Researcher: A phenylalanine just past the end of a helix stands out in this site on a gammaproteobacterial TfoX/Sxy family protein. The target sequence is: MKLRDMKGLGPKTEQQLMAIGIQSPEDLKRIGAVPVFLQLQRTRGTAVSLNFLYALVGAIENKSWQEIAKTEKSRLIQELEGYKEFANHNQDGDSHFTW

The starting antibody Fv is: VH: QVQLQQSGADLVRPGASVKLSCTASGFDSTKYYMHWVKQRPEQGLEWIGRIYPSKGITKYAPKFQDKATLTADTSSNTAYLQLSSLTSEDTAVYYCGRLGREDSWGQGTTLTVSS VL: DIVMTQSQKLMSTSVGDRVSITCKASQIILTYLAWYQQKPGQSPKPLIYLATTRYTGVPDRFTGSGSGTDFTLTINNVQSDDLADYFCLQYNQLPWTFGAGTKLELK

In silico complex, binder last:
């Protein structure tokens, strides 16, 4: 099973994941959606939508990104806060990511 | 100046409980996770857990889930580590720290558990 | 739990040398790796985060490299002040875990 075959993912997302060292669905599941999302954000140098985070979670859980956004947003925001201290420290610089 | 001041060394008996403190100055502790780390010479550094003081949200390493309780008092900028049912294995130096890009550690508290 | 292995427990060197301290993760952690220095009787001091980024104030003779599972802290032009324990920390996932440390001593 390839990354592109996971629910909600396609060839472009697979290419992005492989570029940061994620070779398989098993790698994505072990590393976790939030650290992967943040690594992609750093690699691009531009804002990346939270919908993309929801899509990564959905791929892992075999659910649509819309379902993840509806039911898991608060948990994911809390997890993102755990990594905030190793990100750019500024009060408003990370307030919203659009891609 | 960012500083984390920890409570002084403590000598306690097995079976007791202890509450270690960590008081922040020079920054707003409500904006950061406060982490706790145990250090023993032969076992190295072990991450105990973290607390987000303004929300009281905690996470623990599984090894410490039944040993440690993390709390915070935002009005005094102080975080606490309570250790219960103490044994000789709890003899260690305990650090509090703001881990991350603006990394800062307290000076450590030596806890000795001895009969 | 992710096990962080520092295979070198003790390293002896001389002032001016180049040393490399390794850290291996038991699974892929991308770049979620930090390096710390600890001198006797002191709290840990941060050196590197995100595998390669120096903390403010850390001399450029300290260099981090690696990604995935294999990471290296390189100290160029070792100074007498560099006598310390060096350990890695993975923060890819909870619980965060440290390597056992590498003690650097001068001959």
């Amino acid at each position: 099973m390839k990354l592109r075959d996971m629910k909600g993912l396609g060839p472009k997302t697979e290419q992005q994941l492989m570029a940061i060292g994620i070779q398989s669905p098993e790698d994505l599941k072990r590393i976790g959606a939030v650290p992967v999302f943040l690594q992609l954000q750093r690699t691009r140098g531009t804002a990346v939508s939270l919908n993309f985070l929801y899509a990564l979670v959905g791929a892992i859980e075999n659910k649509s990104w819309q379902e993840i956004a509806k039911t898991e947003k608060s948990r994911l925001i809390q997890e993102l806060e755990g990594y905030k201290e190793f990100a750019n420290h500024n009060q408003d610089g990370d307030s919203h990511f659009t891609w | 100046q960012v500083q984390l001041q920890q409570s002084g060394a403590d000598l306690v008996r097995p079976g007791a409980s202890v509450k270690l403190s960590c008081t922040a100055s020079g920054f707003d502790s409500t904006k950061y996770y406060m982490h706790w780390v145990k250090q023993r010479p032969e076992q190295g550094l072990e991450w105990i857990g973290r607390i987000y003081p303004s929300k009281g949200i905690t996470k623990y390493a599984p090894k410490f889930q039944d040993k440690a309780t993390l709390t915070a008092d935002t009005s005094s900028n102080t975080a606490y580590l309570q250790l219960s049912s103490l044994t000789s294995e709890d003899t260690a130096v305990y650090y509090c720290g703001r881990l991350g890009r603006e990394d800062s550690w307290g000076q450590g508290t030596t806890l000795t558990v001895s009969s | 739990d992710i096990v962080m292995t520092q295979s070198q427990k003790l390293m002896s060197t001389s002032v001016g040398d180049r040393v490399s301290i390794t850290c291996k993760a038991s699974q892929i952690i991308l770049t979620y790796l930090a390096w710390y220095q600890q001198k006797p009787g002191q709290s840990p001091k941060p050196l590197i985060y995100l595998a390669t980024t120096r903390y403010t104030g850390v001399p450029d003779r300290f260099t981090g490299s690696g990604s995935g599972t294999d990471f290296t802290l390189t100290i160029n032009n070792v100074q007498s002040d560099d006598l310390a324990d060096y350990f890695c920390l993975q923060y890819n996932q909870l619980p965060w875990t440290f390597g056992a440390g590498t003690k650097l001593e001068l001959k």

How do they meet?

Modeller: That residue is Phe86, numbering sequentially along each chain. I mark antibody residues HC or LC for heavy or light chain; unmarked residues are the target's. The structures and binding outcomes here all come from computation, not measurement. LC Tyr49, LC Tyr91 and LC Trp96 gather around Phe86. HC Tyr33 lies against the preceding helix, while the first LC binding loop covers Arg30 to Arg42. Each trial is compared with the incumbent, the best design so far.

Researcher: What does HC G100I/E102H do?

Modeller: It ranks far lower. HC Gly100 only grazes Glu85 and Phe86, and HC Glu102 grazes Glu85 and His89. The variant cannot be placed reliably. Isoleucine may not fit where glycine does, but neither mutation is tested alone.

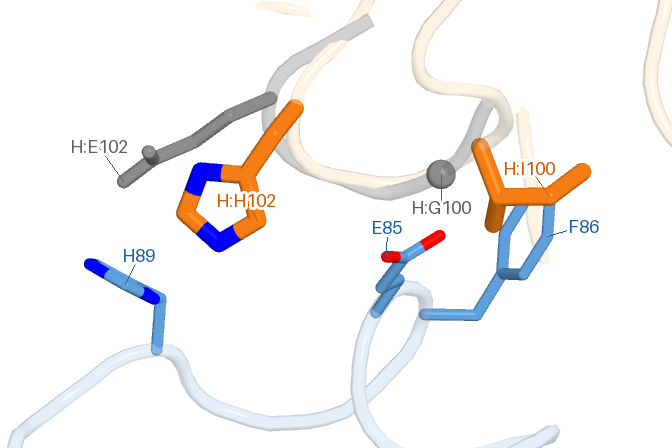
HC G100I/E102H laid onto the earlier pose, with old side chains gray, new ones orange, and target Glu85, Phe86 and His89 blue. Here and below, any dashes link polar atoms that lie close in one sampled model; the discussion ignores those that don't recur across predictions.

Researcher: And LC N92V?

Modeller: Predicted affinity rises sharply, making this the incumbent. LC Val92 gives up asparagine's hydrogen bond to the Ile31 backbone, rests against Pro35 and keeps its own backbone bond to Tyr83. A small nonpolar side chain probably suits the proline ring better than an amide does.

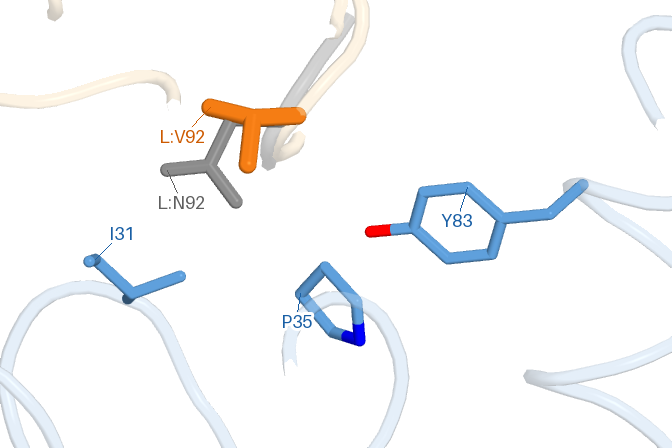
LC N92V with Ile31, Pro35 and Tyr83.

Researcher: How about HC E102P/LC W96Y?

Modeller: The pair ranks higher and is carried forward. HC Pro102 meets Asp92, whereas the glutamate only brushed Glu85. LC Tyr96 trades tryptophan's Phe86 contact for a light touch on Gly82 and Glu85. The pose shifts, bringing HC Leu99 against Phe86. Removing negative charge near an acidic stretch may help, but the credit cannot be divided.

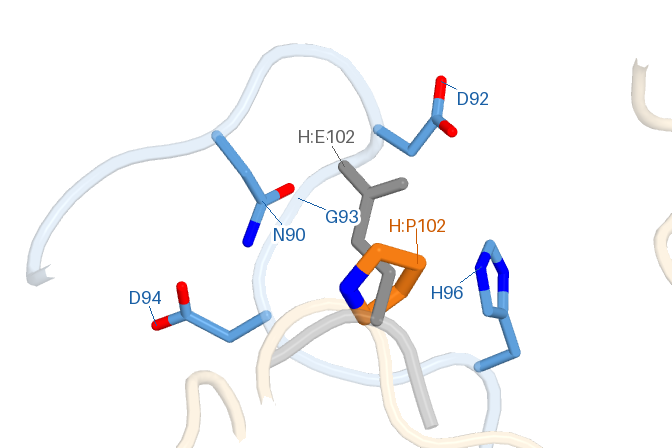
HC E102P with Asn90, Asp92 and Asp94.

Researcher: What happens with HC R98K/G100S?

Modeller: It is expected to be a weaker binder. HC Arg98 forms a salt bridge with Asp92, while lysine finds no lasting partner. HC Ser100 presses against Glu85 in a shifted pose. Either the lost bridge or the added bulk could be responsible.

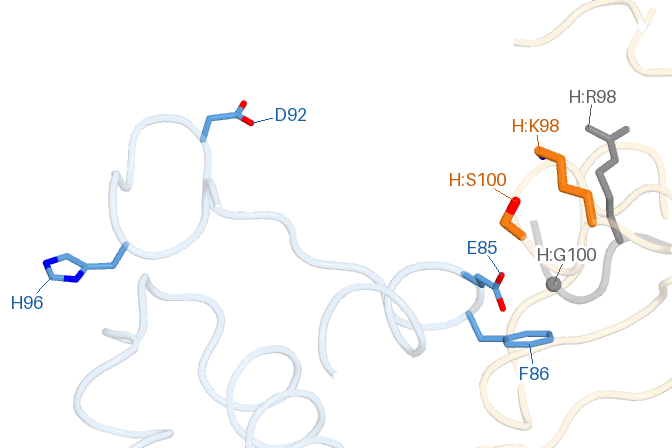
HC R98K/G100S with Glu85, Phe86 and Asp92.

Researcher: And LC T31I/Y49L?

Modeller: That is predicted to be neutral, so the incumbent stays. LC Ile31 replaces a hydrogen bond to Gln39 with packing against Gln39 and Arg42. LC Leu49 meets Phe86 and His89, where tyrosine held Asn88. The pose moves and LC Tyr32 loses Arg42, so gains and losses may cancel.

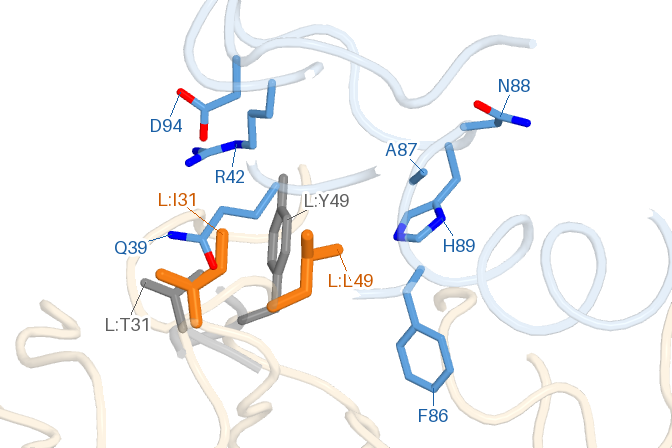
LC T31I/Y49L with Gln39, Arg42, Phe86, Asn88 and His89.

Researcher: What about HC Y52H/K55Y?

Modeller: It is predicted to be beneficial and becomes the incumbent. Neither original residue holds the target steadily, nor does HC His52, but HC Tyr55 lies against Gln78. A ring covering that helix residue is a plausible explanation, though the histidine could contribute indirectly.

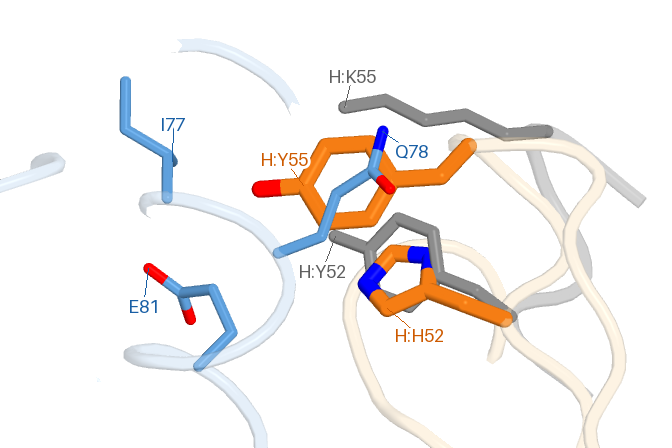
HC Y52H/K55Y with Ile77, Gln78 and Glu81, the old binder laid onto the new pose.

Researcher: How does HC G100I/LC L30F fare?

Modeller: Predicted affinity falls steeply, and no reliable pose emerges. In the incumbent, HC Gly100 bonds backbone to backbone with Ala87, and LC Leu30 nestles among Ile31, Val36 and Gln39. Larger side chains could crowd either spot.

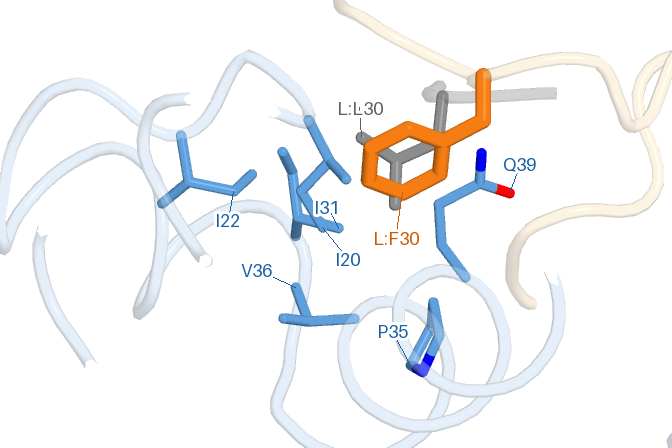
LC L30F with Ile31, Val36 and Gln39.

Researcher: And HC L99M/LC Y55F?

Modeller: It ranks about level and is not kept. Where leucine skimmed Phe86, HC Met99 packs against it and adds a backbone bond to Glu85. LC Phe55, however, loosens tyrosine's contact with Ala87 and Asn88, and HC contacts with Asn90 are lost, perhaps offsetting the gain.

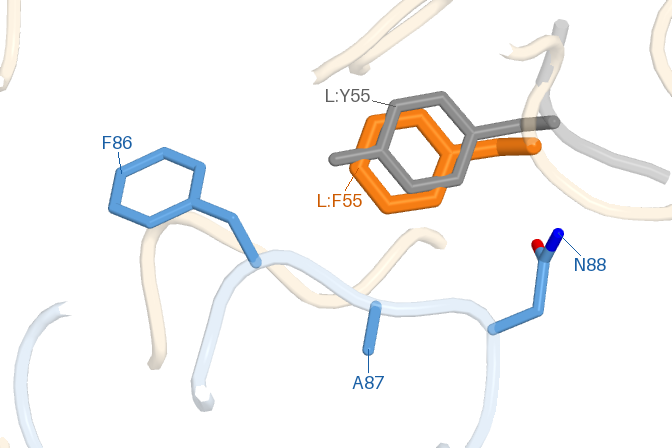
LC Y55F with Phe86, Ala87 and Asn88.

Researcher: What comes of HC Y32F/L99W?

Modeller: The pair is predicted to be deleterious. Lacking the hydroxyl, HC Phe32 loses a hydrogen bond to the Asp92 backbone and sits against Glu85. HC Trp99 reaches Phe86, but HC bonds to the Ala87 and Asn90 backbones disappear. Extra packing apparently fails to replace that hold on the loop.

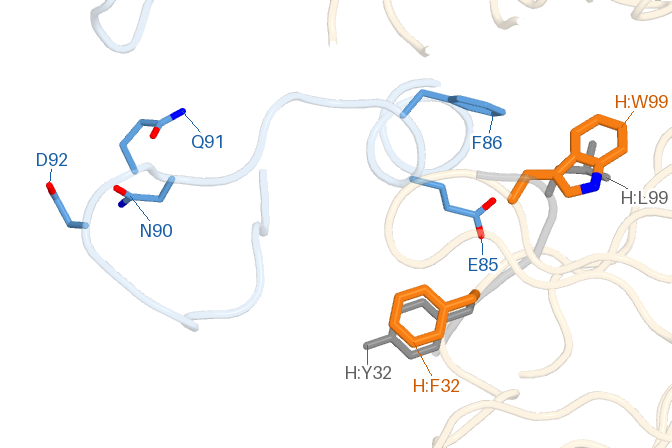
HC Y32F/L99W with Glu85, Phe86, Asn90 and Asp92.

Researcher: And HC G100Y/LC L89Y?

Modeller: This ranks far lower. HC Gly100's bond to Ala87 and LC Leu89's contact with Phe86 both go, the pose changes, and neither tyrosine engages the target steadily. There is probably too little room for one or both rings.

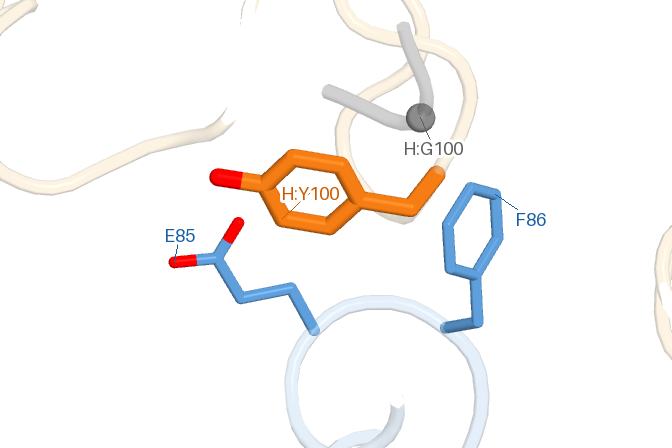
HC G100Y with Glu85 and Phe86.

Researcher: What does LC I28K do alone?

Modeller: Predicted affinity falls. Lysine gains a salt bridge with Asp27 and a hydrogen bond to the Gly21 backbone, but abandons isoleucine's packing against Ile31. HC bonds to Ala87 and Asn90 also vanish. The new polar contacts seem worth less than what they displace.

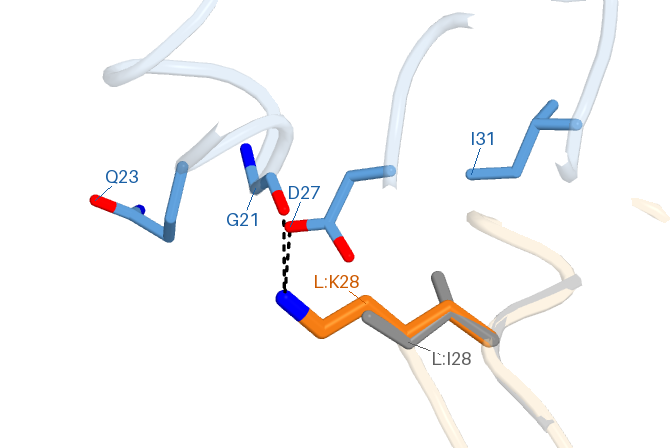
LC I28K with Gly21, Asp27 and Ile31.

Researcher: How about HC R101Q/LC L89R?

Modeller: A weaker binder is expected. HC Arg101 bonds to the backbones of Lys84, Glu85 and His89 and pairs with Asp92; glutamine merely grazes Lys84 and Glu85. LC Arg89 loses leucine's contact with Phe86, and the pose shifts. Removing a paired charge and putting one beside a nonpolar ring could each hurt.

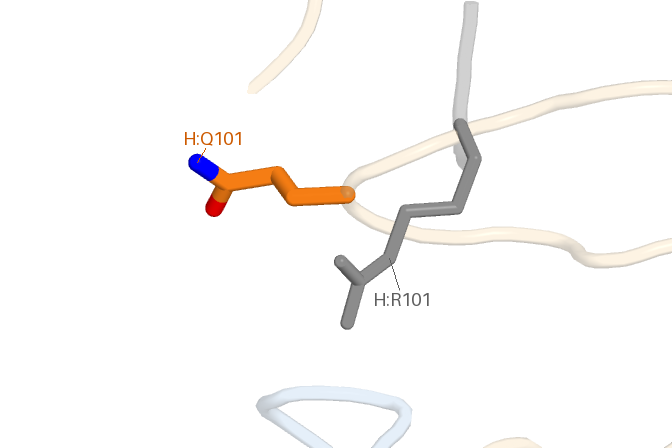
HC R101Q, the old binder laid onto the new pose, with no target residue near enough to draw.

Researcher: And HC Y33S/Y55K?

Modeller: It ranks lower. HC Ser33 hydrogen-bonds to Glu85 but loses tyrosine's spread across Glu81, Gly82 and Glu85, along with its bond to the Gln78 backbone. The restored HC Lys55 swaps Gln78 packing for a salt bridge with Glu81 as the pose moves. This helix face appears to prefer aromatic cover.

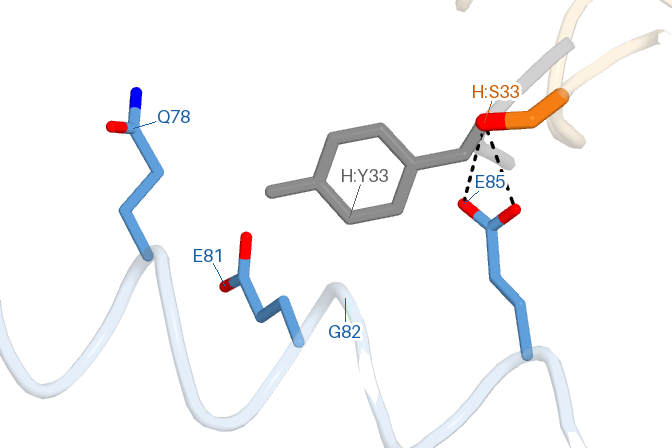
HC Y33S with Gln78, Glu81, Gly82 and Glu85.

Researcher: What about LC Y32S/T56G?

Modeller: These mutations are predicted to be deleterious together. LC Tyr32 packs against Pro35, Arg42 and Tyr83, bonding to Arg42 and the Pro35 and Gln39 backbones; serine hardly reaches Arg42. LC Gly56 loses threonine's hydrogen bonds to Asn88. Either loss could explain the result.

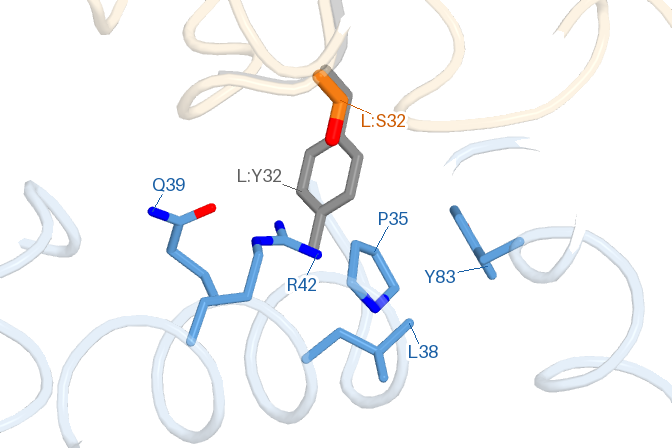
LC Y32S with Pro35, Gln39, Arg42 and Tyr83.

Researcher: And LC T31D?

Modeller: Predicted affinity is essentially unchanged, and the incumbent stays. A hydrogen bond to Gln39 gives way to a salt bridge with Arg42, apparently an even exchange.

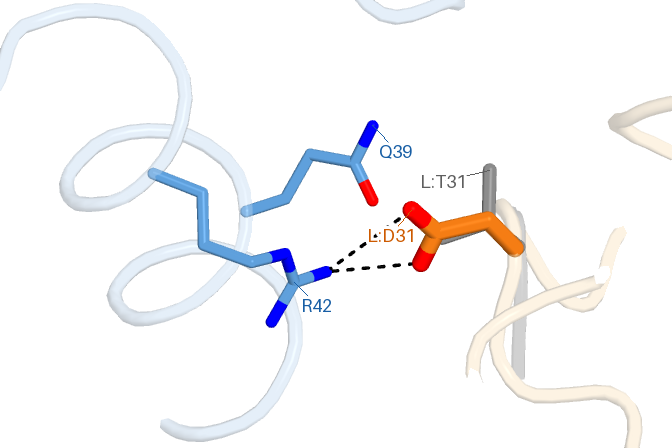
LC T31D with Gln39 and Arg42.

Researcher: How does LC L30T fare?

Modeller: It is expected to be a much weaker binder, with no dependable pose. Shorter and more polar, threonine probably cannot fill leucine's place among Ile31, Val36 and Gln39.

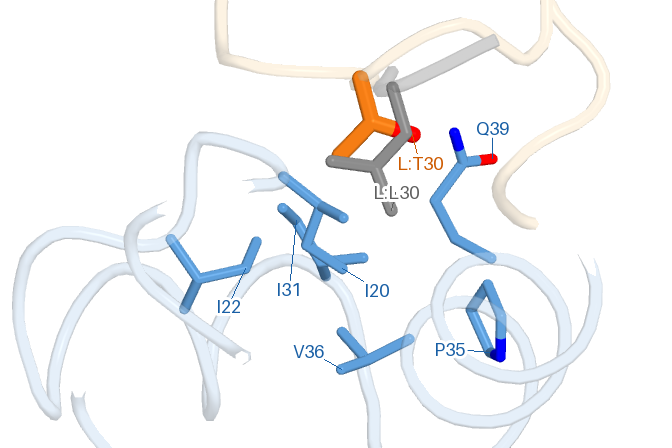
LC L30T with Ile31, Val36 and Gln39.

Researcher: Which design is best overall?

Modeller: The one carrying HC Y52H/K55Y/E102P and LC N92V/W96Y, which ranks far higher than the start: VH: QVQLQQSGADLVRPGASVKLSCTASGFDSTKYYMHWVKQRPEQGLEWIGRIHPSYGITKYAPKFQDKATLTADTSSNTAYLQLSSLTSEDTAVYYCGRLGRPDSWGQGTTLTVSS VL: DIVMTQSQKLMSTSVGDRVSITCKASQIILTYLAWYQQKPGQSPKPLIYLATTRYTGVPDRFTGSGSGTDFTLTINNVQSDDLADYFCLQYVQLPYTFGAGTKLELK

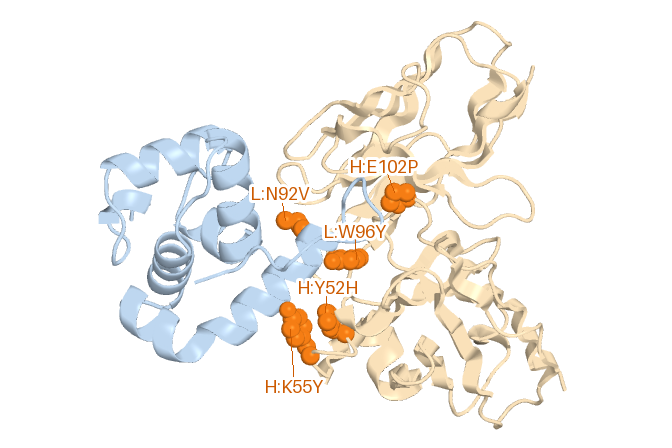
The final complex, target pale blue and binder pale orange, with side chains that differ from the start as orange spheres.

Researcher: What does this target want from a binder?

Modeller: Around Ile31, Pro35 and Val36, the predictions favor aliphatic side chains: LC Ile28, LC Leu30 and LC Val92. Single mutations support each, making this the firmest lesson.

The other preferences rest on paired mutations and modelled contacts. Tyrosines suit the helices, with LC Tyr32 at Pro35 and Arg42, and HC Tyr33 and HC Tyr55 along Gln78 to Glu85. Phe86 ends up among nonpolar and aromatic LC residues: Ala34, Tyr49, Leu89, Tyr91 and Tyr96. The loop beyond it takes polar partners, namely HC Arg98, HC Arg101, LC Thr56 and the HC Gly100 backbone, while HC Pro102 rests against Asn88.

LC position 31 tolerates change. The predictions argue against polar residues at the aliphatic positions, shrinking the helix-facing tyrosines, trading packing for salt bridges, and replacing HC Gly100, since every variant that does so ranks lower, though always alongside another mutation.